A nanobody against a VRR-NUC domain-containing protein

The surface that this nanobody covered on its target, a VRR-NUC domain-containing protein, was a largely hydrophobic patch of strands flanked by a helix and by loops with exposed backbone. All structures and binding outcomes here came from computational prediction, and none was measured.

The target sequence was: MLENKIERYLKDEIEKINGKTFKFSSPGNNGVPDRIILHQGNTYFVELKKPGEKLRPLQKAVKKRFNKLGFNVYVLDSIDSVNGFIANIGGDQFHD

The starting nanobody was: EVQLVESGGGLVQAGGSLRLSCVASGITRLPVLMAWYRQPPGNERDWVATILGDIELYADSVKGRFTVSRDNAKNTLYLQMNSLEPEDTATYYCWDQKNKIWGQGTLVTVSS

Computed backbone of the complex, before any changes:
Amino acid sequence: MLENKIERYLKDEIEKINGKTFKFSSPGNNGVPDRIILHQGNTYFVELKKPGEKLRPLQKAVKKRFNKLGFNVYVLDSIDSVNGFIANIGGDQFHD
Amino acid sequence: EVQLVESGGGLVQAGGSLRLSCVASGITRLPVLMAWYRQPPGNERDWVATILGDIELYADSVKGRFTVSRDNAKNTLYLQMNSLEPEDTATYYCWDQKNKIWGQGTLVTVSS
């Protein structure tokens, strides 16, 4: 189960709910998440990992910095974790 | 009521530069996350850049050419656009995610 398969699945599932997935650049900032998800005006930060792979120390430090700014960094390493992420952001948006 | 007003757009030749401003009123401080989007003629609004605190995030299409910045004392978000290309032609909007407010937009036209 390669990281590319998880990346493609995430992109496809986000598009099904009218979101968009972007890679992004942050010059001078190492360890930042490698994906941004835009859905219904909200921004989500995602770090993709191979199954069983953990955040590197610099990535953990960046996640803490983002948390202090009020933003979570979602670590996704499986199809199941992507499904959980999709359910989470869909639930946050639906207050009909 | 929070309002965002963009300015600095105009007509520029390819290779040129422009600096856009987004002034916020009705608040005492810009939210920690602010963003720039653009809408090319006949297309959907698309993400350009986000600033989260002092962390700058760029779409691949603009990296190395555009710089987002903020001046909290002036409640102003900036977008410095260098090495402009005709594909950068669009109406540029600032986005306040916290308050769910768009600015009115400022048109940038890049000619060959």

Residues were numbered sequentially along each chain, without an antibody numbering scheme. In the starting model, the binder's V32 and L33 in CDR1 and L52, I55 and L57 in CDR2 covered the patch and helix. Framework residues W47 and Y37 lay against the strands, CDR2 backbone followed the target's S25 and S26, and CDR3 met the target's G41 to T43. Each design was made from the best so far, called the baseline, and compared with it.

The first design, L to I at position 33 with Q to L at position 97, was predicted to bind far more weakly than the baseline. The binder's L33 had rested on the target's T43, F45 and F71, while its Q97, in CDR3, had hydrogen-bonded to target T43. The variant had no reliable placement. Leucine's side chain cannot form those bonds and isoleucine branches closer to the backbone, so either mutation could have been responsible.

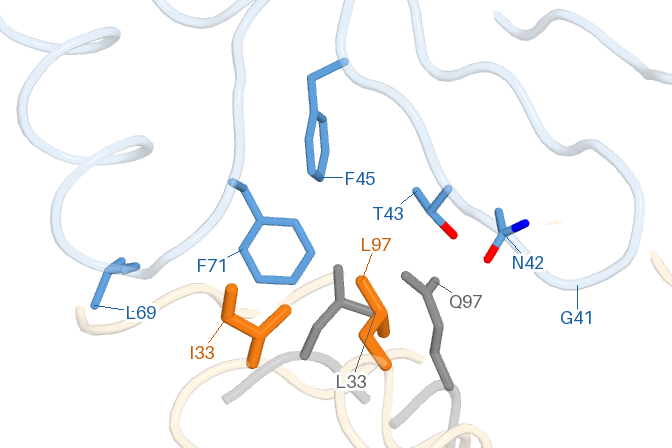
Positions 33 (L to I) and 97 (Q to L) near target T43, F45 and F71, with old side chains gray, new ones orange and target residues blue. Throughout, dashed lines are the polar contacts of just the one model drawn; the discussion ignores those that don't recur across predictions.

With L to V at position 52 and Q to S at position 97, one would expect weaker binding than the baseline's. The binder's L52 had touched the target's F45, F66, L69 and F71, but valine reached only L69 and F71. Serine made no lasting contact, and the binder's W95 lost its hydrogen bond to target G41. Both replacements were probably too short, though their effects could not be separated.

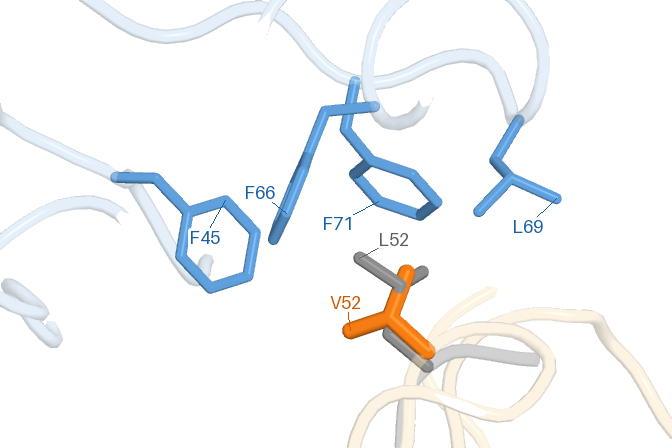
L to V at position 52, beside target F45, F66, L69 and F71.

In terms of predicted binding, T to N at position 50 was a step backward. This CDR2 threonine had only grazed the target's I36. The asparagine hydrogen-bonded to target N88 in a different pose, so the new bond was no simple addition to the old interface.

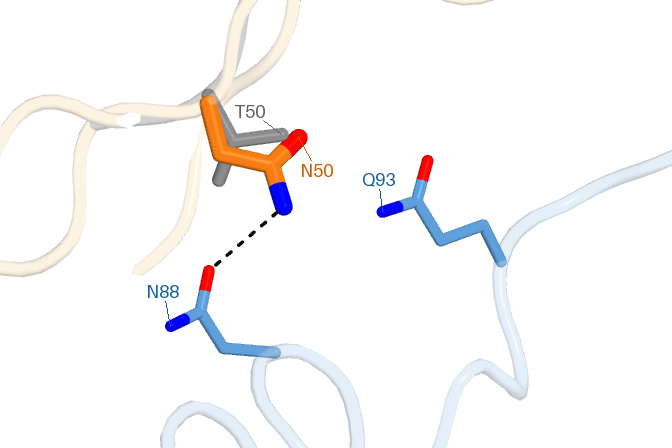
T to N at position 50 near target N88 and Q93, with the old binder overlaid on the new pose.

Following I to L at position 55, the binder was predicted to hold about as tightly as the baseline. Isoleucine had leaned on the target's R65 and F66, whereas leucine met its N29 and F66. This looked like an even trade between similar side chains, and isoleucine stayed.

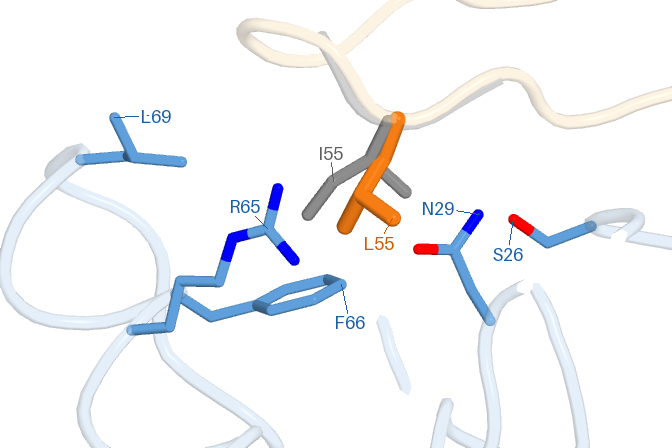
I to L at position 55, near target N29, R65 and F66.

Due to L to F at position 33, the modelled interaction was severely undermined. Leucine's contacts with the target's T43, F45 and F71 gave way to an uncertain placement of the whole binder. Phenylalanine is also hydrophobic, so the likely problem was fitting a larger, rigid ring into that space.

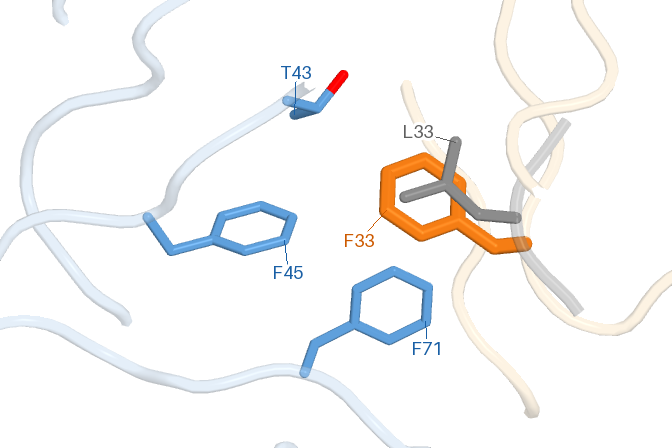
L to F at position 33, beside target T43, F45 and F71.

Grafting I to P at position 55 and K to L at position 100 onto the baseline greatly loosened its predicted grip. The isoleucine had touched the target's helix, and the CDR3 lysine had hydrogen-bonded to target N42. No dependable pose remained. Proline may have distorted CDR2, and leucine could not replace the lysine's bond, but neither was tested alone.

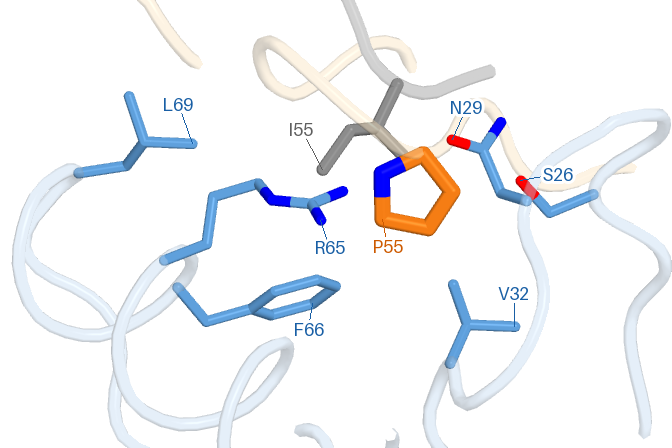
I to P at position 55, overlaid on the earlier pose near target R65 and F66.

Against the baseline, L to Q at position 52 gave far weaker predicted binding. Leucine had sat among the target's F45, F66, L69 and F71, and with glutamine the model found no convincing complex. Burying a polar amide among these nonpolar groups would probably cost it water without supplying hydrogen-bond partners.

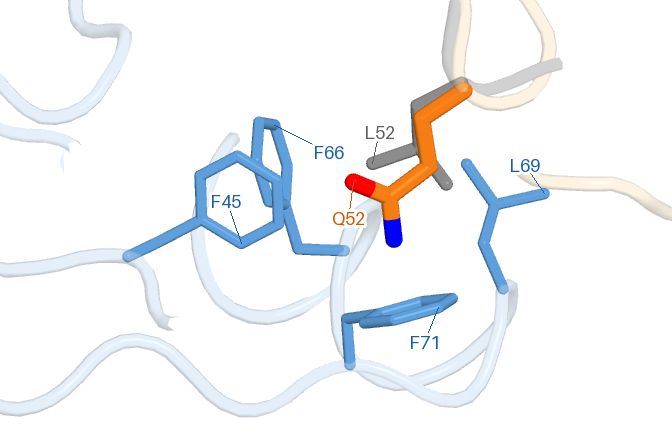
L to Q at position 52, overlaid on the earlier pose among target F45, F66, L69 and F71.

One would expect the design with I to F at position 55 and L to F at position 57 to bind more tightly than the baseline. The binder's F55 kept the target's R65 and F66 and added its V32, V62 and L69. The binder's F57 kept target F24 and F45 and added I36 and F66. The wider hydrophobic coverage apparently outweighed a loss nearby, where the binder's Y58 and K63 let go of the target's S25 to P27 loop. Both mutations entered the baseline.

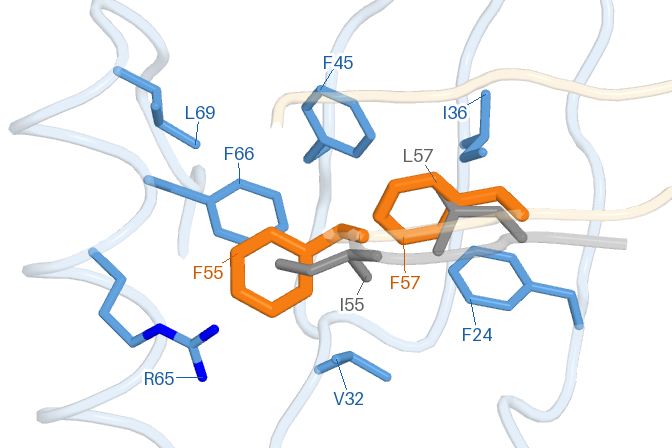
I to F at position 55 and L to F at position 57, among target F24, I36, F45, R65 and F66.

For predicted binding, T to W at position 28 with F to L at position 57 improved on that baseline. Position 28, in CDR1, made no steady target contact with either residue. The restored leucine touched only the target's F24 and F45, but the binder's Y58 regained its backbone hydrogen bond with target S25 and its contact with P27, and binder K63 returned to S25. The smaller residue may have let CDR2 settle against this loop, although a contribution from tryptophan could not be excluded. Both were kept.

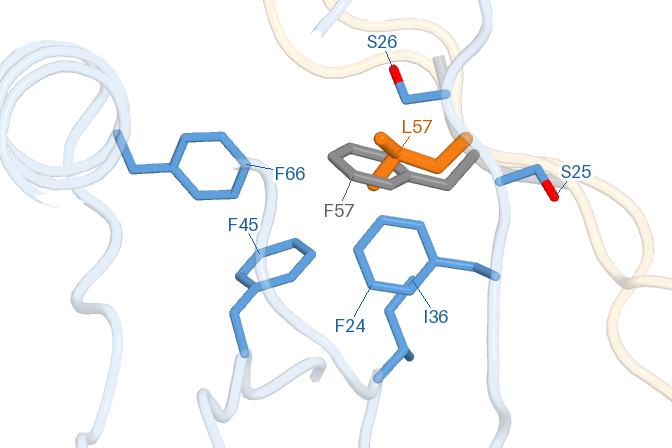
F to L at position 57, near target F24, S25, S26 and F45.

After R to Y at position 29, the binder was expected to hold the target more tightly. Neither residue at this CDR1 position made lasting contact. In CDR3, Q97 replaced W95 as the hydrogen-bond partner of the target's G41 backbone and gave up the backbone of T43, while K100 came against G41. These shifts did not clearly explain the gain. Tyrosine was carried forward.

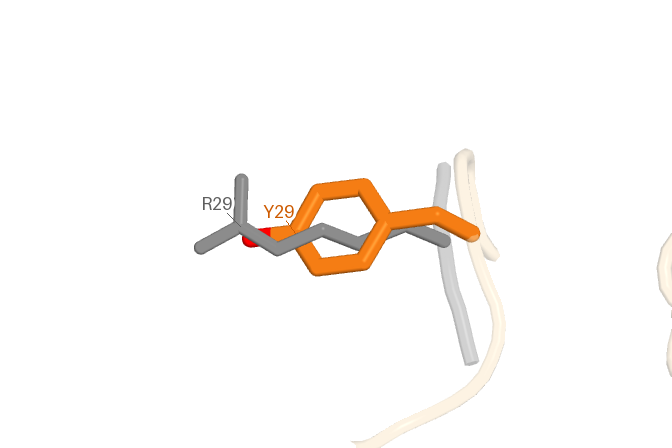
R to Y at position 29, with no target residue close enough to draw.

With K to R at position 98, the modelled interaction was essentially undisturbed. Both side chains are positively charged, and neither engaged the target steadily from this CDR3 position. The baseline retained lysine.

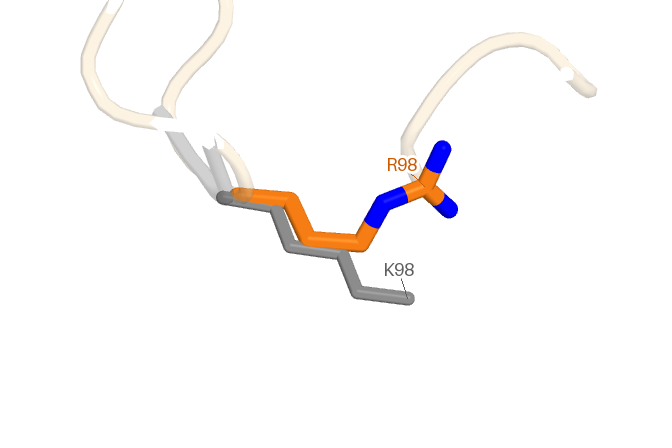
K to R at position 98, with no target residue close enough to draw.

Introducing V to Y at position 32 and L to W at position 52 sharply weakened the predicted grip. The binder's V32 and L52 had both touched target L69, with L52 also meeting the neighboring phenylalanines. The variant could not be placed with confidence. Crowding by one or both large rings was a plausible cause.

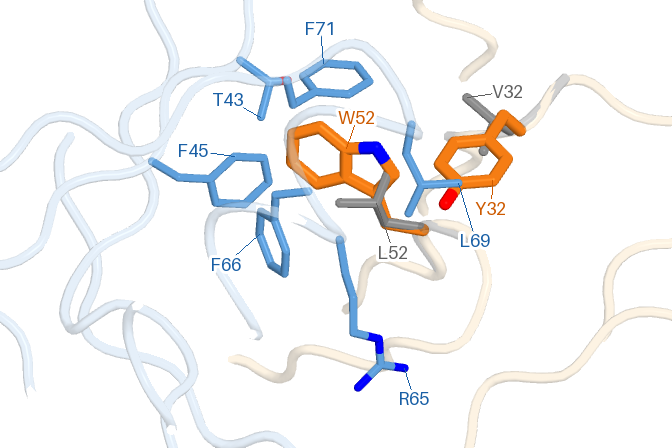
V to Y at position 32 and L to W at position 52, overlaid on the earlier pose near target F66, L69 and F71.

Relative to the baseline, E to D at position 56 with Y to F at position 58 was computed to bind more weakly. These CDR2 positions kept their backbone hydrogen bonds to the target's S26 and S25 respectively, and phenylalanine still lay against target P27. The CDR3 hydrogen bonds reverted to their starting arrangement. The contacts offered no clear reason for the decline.

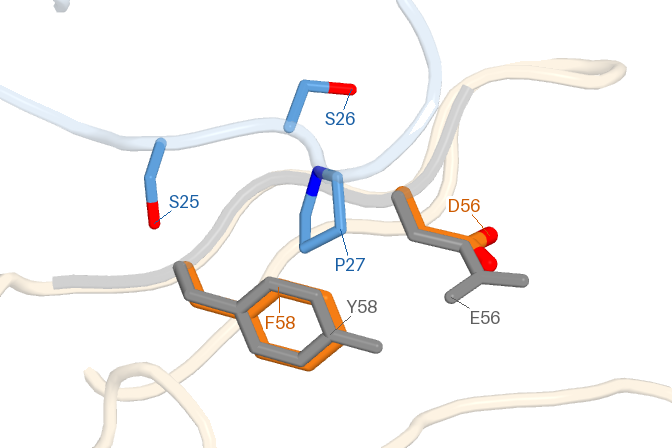
E to D at position 56 and Y to F at position 58, along target S25, S26 and P27.

One would expect G to V at position 53 to leave the binder far weaker than the baseline. This CDR2 glycine had just brushed the target's L69. Valine pressed against it, and salt bridges appeared from binder D46 to target K20 and from binder D54 to target R65, as did the W95 bond to target G41. However, the binder's V32, W47 and F55 lost the target's L69, F24 and V62 respectively. The added bulk probably disturbed the hydrophobic fit by more than the polar gains repaid.

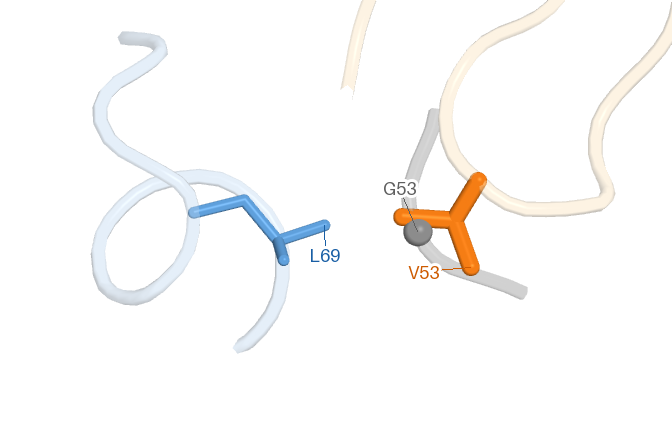
G to V at position 53, beside target L69.

In terms of predicted binding, A to P at position 59 was an improvement. Alanine, at the end of CDR2, had skimmed the target's K23, and proline lightly touched both F22 and K23. The CDR3 hydrogen bonds returned to their starting arrangement, but that had also happened in a design predicted to be weaker. Proline may instead have helped by stiffening the backbone beside the binder's Y58. It joined the baseline.

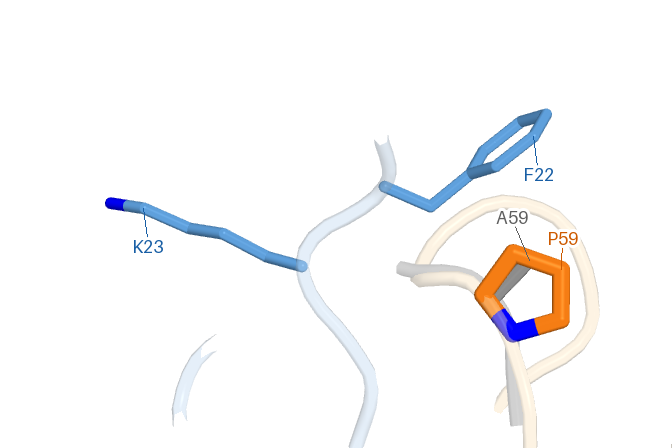
A to P at position 59, near target F22 and K23.

Following L to R at position 33 and Y to H at position 58, the binder was predicted to hold far less tightly. Its L33 had rested on the target's T43 and F71, and its Y58 had lain along target S25 and P27. No credible pose emerged. A long, charged arginine seemed ill suited to the hydrophobic patch, although histidine may have shared the blame.

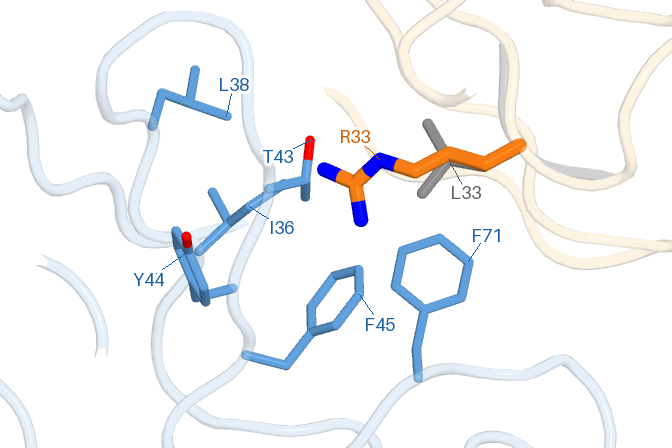
L to R at position 33, overlaid on the earlier pose near target T43, F45 and F71.

The best design overall carried T to W at position 28, R to Y at position 29, I to F at position 55 and A to P at position 59. It had a confidently modelled interface and was predicted to bind far better than the start.

Its sequence was: EVQLVESGGGLVQAGGSLRLSCVASGIWYLPVLMAWYRQPPGNERDWVATILGDFELYPDSVKGRFTVSRDNAKNTLYLQMNSLEPEDTATYYCWDQKNKIWGQGTLVTVSS

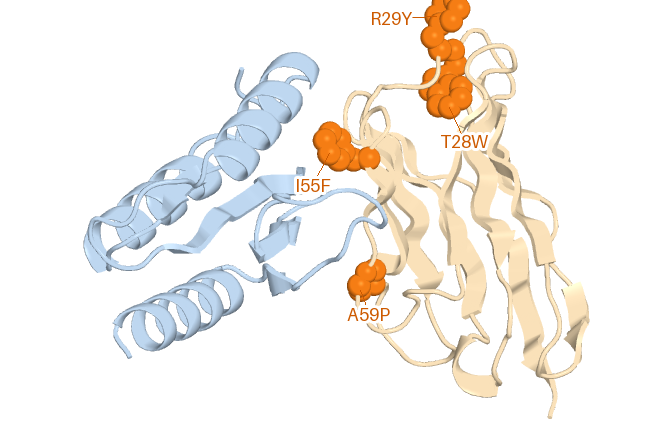
The final complex, with the target pale blue, the binder pale orange and side chains that differ from the start as orange spheres.

The predictions favored closely fitted hydrophobic side chains at the center of this surface: leucine at binder positions 33 and 52 against the target's F71 and its neighbors, with valine at 32 and glycine at 53 beside target L69. Binder position 55 had room for phenylalanine along the helix, though that mutation was never tested alone. Leucine at 57 was compatible with the backbone bonds from binder E56 and Y58 to target S26 and S25, and proline was preferred at 59. The binder's W28 and Y29 belonged to improved designs without steadily touching the target.

Around the rim, the favored designs kept the binder's W95, Q97 and K100 as hydrogen-bond partners for target G41 to T43. They also kept the unmutated framework contacts, with Y37 and W47 on the strands and E44 paired with target K20. The predictions argued against extra bulk at binder positions 33 and 53, a polar side chain at 52, and new polar contacts gained at the expense of the pose or the hydrophobic fit.